Q: The target is Immunity protein 50 from Flavobacteriales: MSETIVKPVIVKELLESLQIKMEEERQVIVHCCFPASPFFGNFIRIWQSTYLFDNQSEHQSKLIHAENITIYPDWTPVPFMRDFWFTLVFSGLPKDCESFDLKEVIPEEGGFFVESIKRNSSDIYRVKISESY

The starting nanobody is: ELQLVESGGGLVQAGGSLTVSCAASGRTLSSYSMGWSRQAPGKERELVAVIERDGSTIYADTVKGRFTISRDNAKNTLYLQMNSLKPEDTAMYYCAALGPSTGRPSYWGQGTQVTVSG

Where do they meet?

A: Mostly on target loops bearing aromatic residues, including Phe40, Phe43 and Trp75, and an acidic stretch around Glu108. The nanobody's CDR3 supplies most contacts, while its CDR2 residues Glu52 and Arg53 form salt bridges with target Arg45 and Glu108. Numbering is sequential along each chain. All structures and binding outcomes here are computed, not measured.

Q: What does P100I/S101V do in CDR3?

A: It is predicted to bind worse. Binder Pro100 nestles against target Trp47 and Ile106, while Ser101 hydrogen-bonds to target Arg45 and Glu104. With both replaced, those contacts vanish and the pose shifts. The rigid ring and small hydroxyl may help seat the loop.

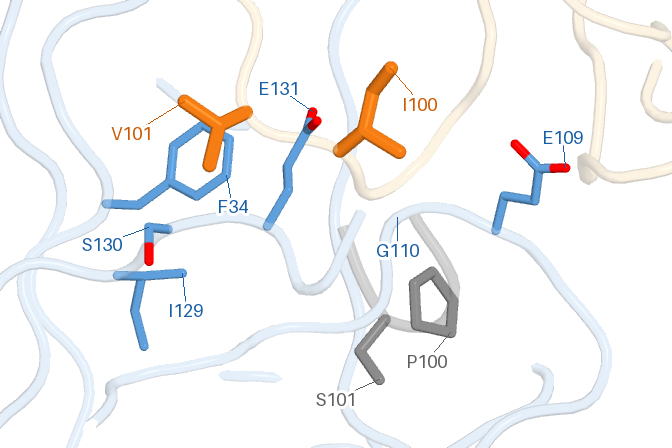
P100I/S101V near target Gly110, Ile129 and Glu131, with the old binder overlaid on the new pose, old side chains gray, new ones orange and target residues blue. Only one of the repeated predictions is pictured each time, with dashes for its possible hydrogen bonds; a bond that most other predictions lack is treated as absent in the text.

Q: And S33T/I58L/S101H?

A: This variant comes out behind in the prediction. Binder His101 keeps serine's hydrogen bonds and adds contacts, Leu58 loses isoleucine's contact with target Pro73, and Thr33 has no steady partner. The contacts identify no clear culprit.

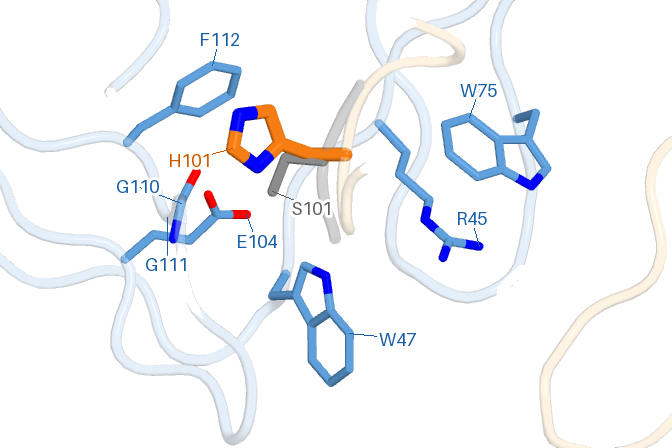
S101H among target Arg45, Glu104, Gly110 and Phe112.

Q: What about G103L?

A: It ranks higher and becomes the working design. Binder Gly103 offers a backbone hydrogen bond to target Phe43; leucine instead lies against Phe43 and Trp75, plausibly covering their rings with a hydrophobic side chain. CDR1 also gains contacts with target Glu109 and Tyr133, though binder Arg53 loses its salt bridge.

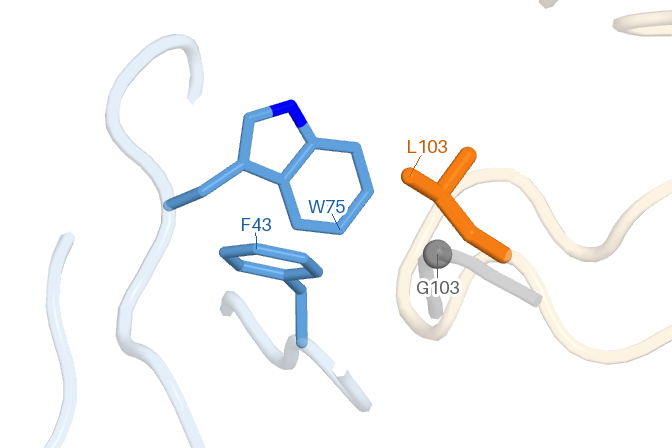
G103L beside target Phe43 and Trp75.

Q: How does P105L fare?

A: It ranks far lower. Either side chain touches target Phe39, so the local contact explains little. Elsewhere, CDR3 gains contacts while CDR1 loses its hold on target Glu109 and Tyr133, suggesting an unfavorable rearrangement in this background.

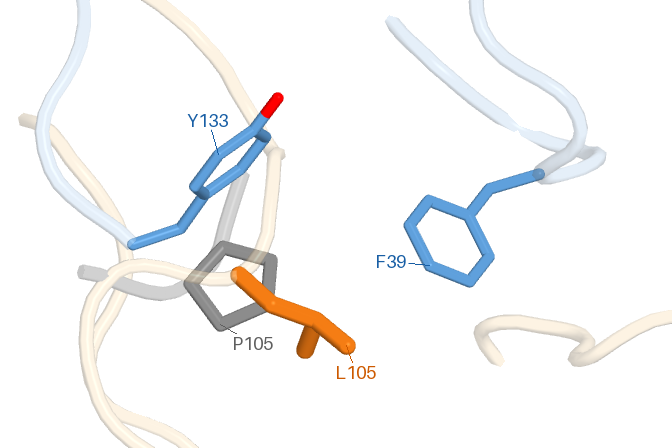
P105L with target Phe39 and Tyr133.

Q: What happens with R53N/P100W?

A: The pair is predicted to diminish binding. Binder Arg53 reaches target Pro107 and Glu108, whereas the shorter asparagine finds no lasting contact. Binder Trp100 keeps some of proline's contacts but loses the backbone hydrogen bond to target Trp47. Either mutation could be responsible.

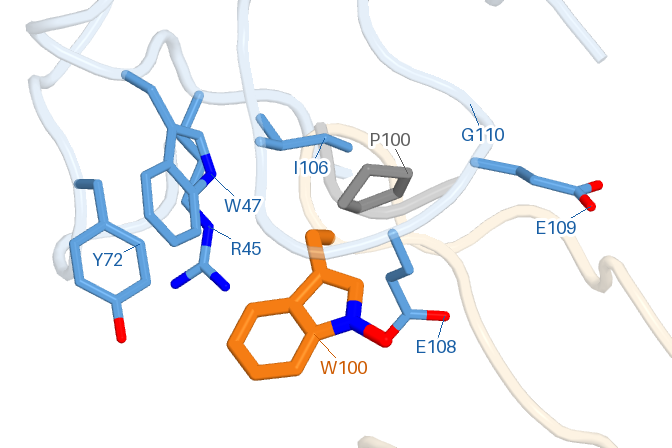
P100W among target Arg45, Trp47, Ile106 and Glu108.

Q: And Y32L, in CDR1?

A: It is predicted to be neutral and is not kept. Leucine retains tyrosine's contact with target Tyr133 but not Glu109. New framework contacts with target Phe40 and Phe80 may offset the losses.

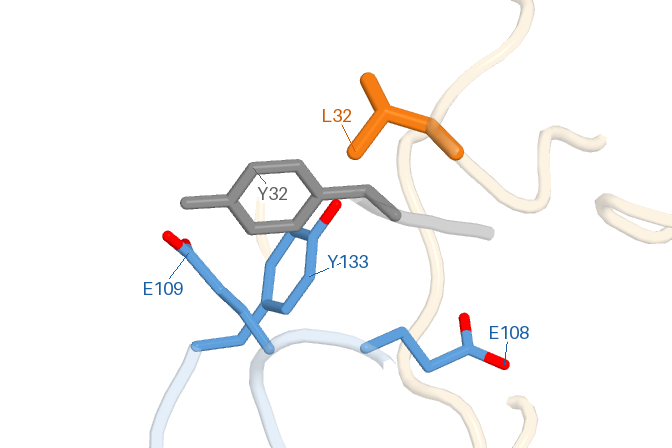
Y32L near target Glu108, Glu109 and Tyr133.

Q: What does S31A/P100N do?

A: The prediction puts it behind. Binder Ala31 loses serine's backbone hydrogen bond with target Glu109, and Asn100 only grazes the surface that proline covers at target Ile106, Glu108 and Gly110. This again suggests that proline fits well, though its effect is not isolated.

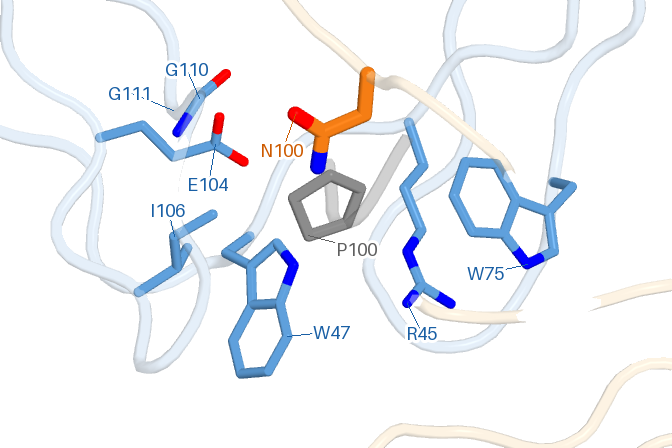
P100N near target Trp47, Ile106 and Gly110, with the old binder overlaid on the new pose.

Q: How about S33T/S106R?

A: It is predicted to boost binding, and both mutations join the working design. Binder Thr33 hydrogen-bonds to target Glu108 just as serine does. Binder Arg106 keeps the contact with target Tyr133 and adds a hydrogen bond to the neighboring Ser132 backbone. A long, positive side chain may suit this acidic region, but the credit belongs to the pair.

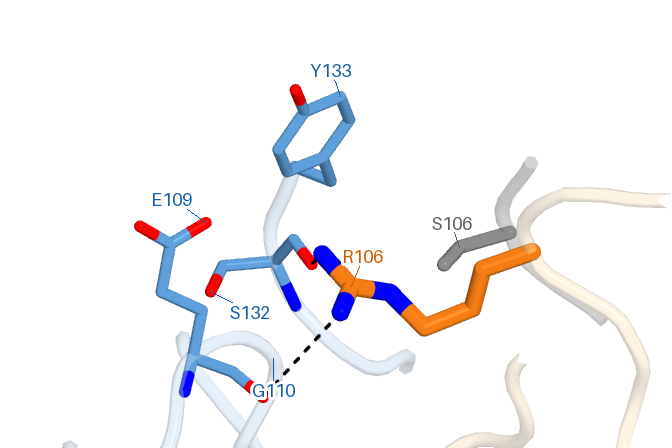
S106R with target Glu109, Ser132 and Tyr133.

Q: And G99F/R104T?

A: This variant comes out ahead in the prediction and is carried forward. Where glycine makes little contact, binder Phe99 rests on target Gly110, Glu131 and Tyr133. Binder Thr104 gives up arginine's hydrogen bonds to target Pro35 and Asn42, although binder Thr102 now bonds to that asparagine. The added aromatic packing may outweigh the losses.

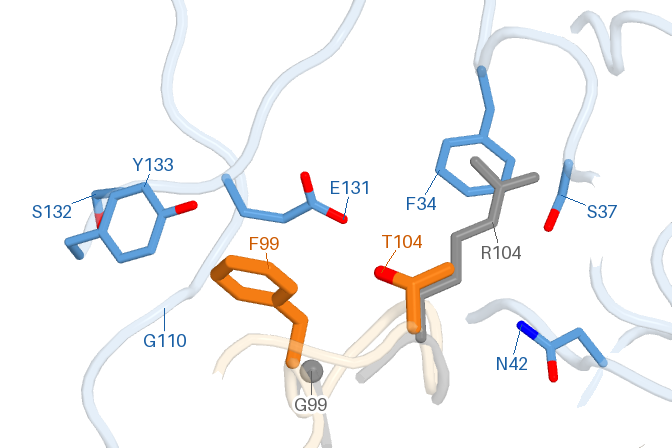
G99F/R104T with target Phe34, Asn42, Gly110, Glu131 and Tyr133.

Q: What comes of L103F?

A: It is predicted to bind far worse. Binder Leu103 spans target Phe43 and Trp75, but phenylalanine loses the tryptophan, and the framework's backbone hydrogen bonds with target Phe40 disappear. The larger, flat ring probably fits this spot poorly.

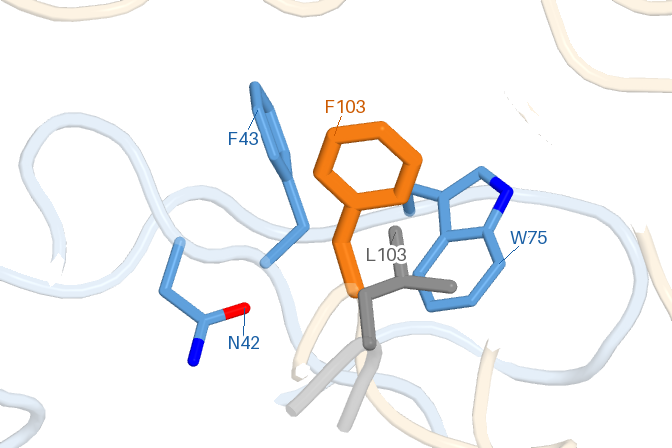
L103F beside target Asn42, Phe43 and Trp75.

Q: And Y32T/L103I/R106H?

A: The combination is predicted to be deleterious. Binder Ile103 still touches both aromatic rings but loses the backbone hydrogen bond to target Asn42. Histidine, shorter and mostly uncharged, lacks the salt bridge that binder Arg106 now makes with target Glu109. Binder position 32 stays marginal, so the other two mutations are likelier causes.

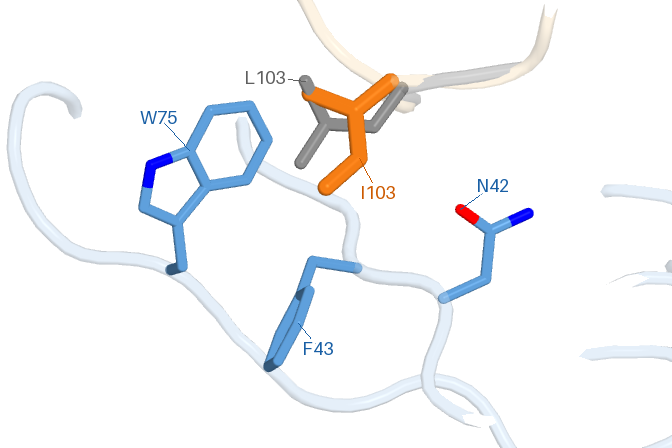
L103I beside target Asn42, Phe43 and Trp75.

Q: What about Y32F/I58L/P105L?

A: It is predicted to bind better and becomes the working design. Binder position 58 moves from target Trp75 to Phe43, while Phe32 remains peripheral. Binder Leu105 pairs backbone to backbone with target Phe39, as binder Thr102 and Leu103 do with target Gly41, which may drive the gain. P105L alone ranks far lower in the earlier background, so its effect appears to depend on the surrounding sequence.

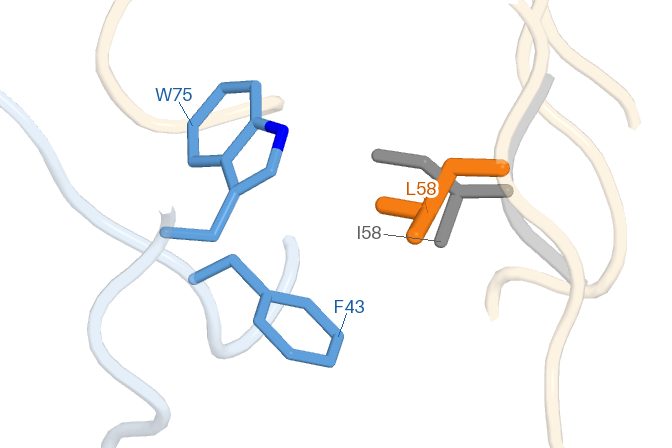
I58L with target Phe43 and Trp75.

Q: How does S31T/F32Y/R106K fare?

A: It ranks about the same, leaving the working design unchanged. Binder Lys106 preserves the salt bridge with target Glu109, suggesting that either positive side chain serves. Binder positions 31 and 32 only brush target Glu108, before and after.

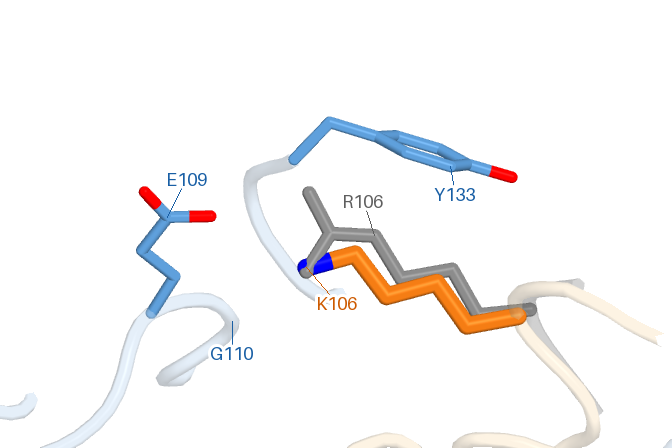
R106K near target Glu109, Gly110 and Tyr133.

Q: And F99R/R106S?

A: It falls far behind in the prediction. Binder Arg99 gains a salt bridge with target Glu131 but loses the contact with Gly110, and binder Ser106 cannot replace arginine's bridge to target Glu109. The backbone pairing with target Gly41 also goes. The new charge pair apparently cannot compensate.

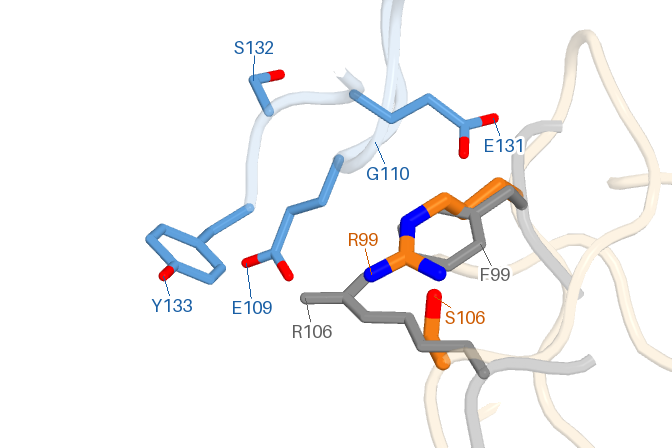
F99R/R106S with target Glu109, Gly110 and Glu131.

Q: What does F32D do?

A: It is predicted to diminish binding sharply. Phenylalanine scarcely meets target Glu108, but aspartate puts a negative charge close to it, making repulsion a likely cause. Binder Leu103 also loses its backbone bond with target Gly41. Even a peripheral position can be sensitive to charge.

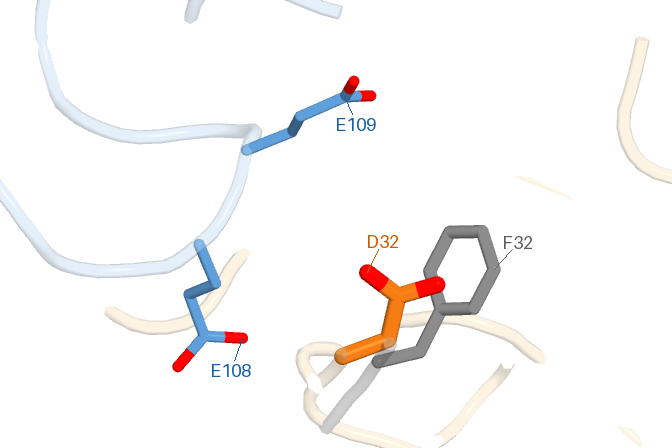
F32D near target Glu108 and Glu109.

Q: Which design is best overall?

A: The one carrying Y32F/S33T/I58L/G99F/G103L/R104T/P105L/S106R. It ranks far higher than the start, with a confidently modeled interface. Its sequence is: ELQLVESGGGLVQAGGSLTVSCAASGRTLSSFTMGWSRQAPGKERELVAVIERDGSTLYADTVKGRFTISRDNAKNTLYLQMNSLKPEDTAMYYCAALFPSTLTLRYWGQGTQVTVSG

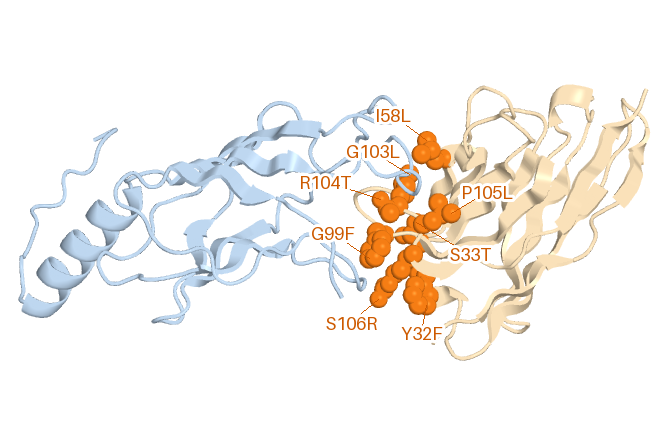
The final complex, with the target pale blue, the binder pale orange and side chains that differ from the start as orange spheres.

Q: What does this target want from a binder?

A: The predictions favor an interface carried by binder positions 99 to 106. Within that stretch, they favor aromatic Phe99 against target Gly110 and Glu131, compact Pro100 against target Ile106, and small hydroxyl residues at 101 and 102 bonding to target Glu104 and Glu131. Binder Leu103, spanning target Phe43 and Trp75, has the clearest individual support. The loop's backbone pairs with target Phe39 and Gly41, and arginine or lysine at binder position 106 meets target Glu109. Outside CDR3, binder Thr33 and Arg53 engage target Glu108, Glu52 pairs with target Arg45, and Leu58 adds hydrophobic contact.

On the binder, the predictions disfavor aspartate at 32, phenylalanine at 103, and combinations that replace Pro100 or Ser101 or remove the positive charge at 106. They favor leucine at 105 only alongside other changes.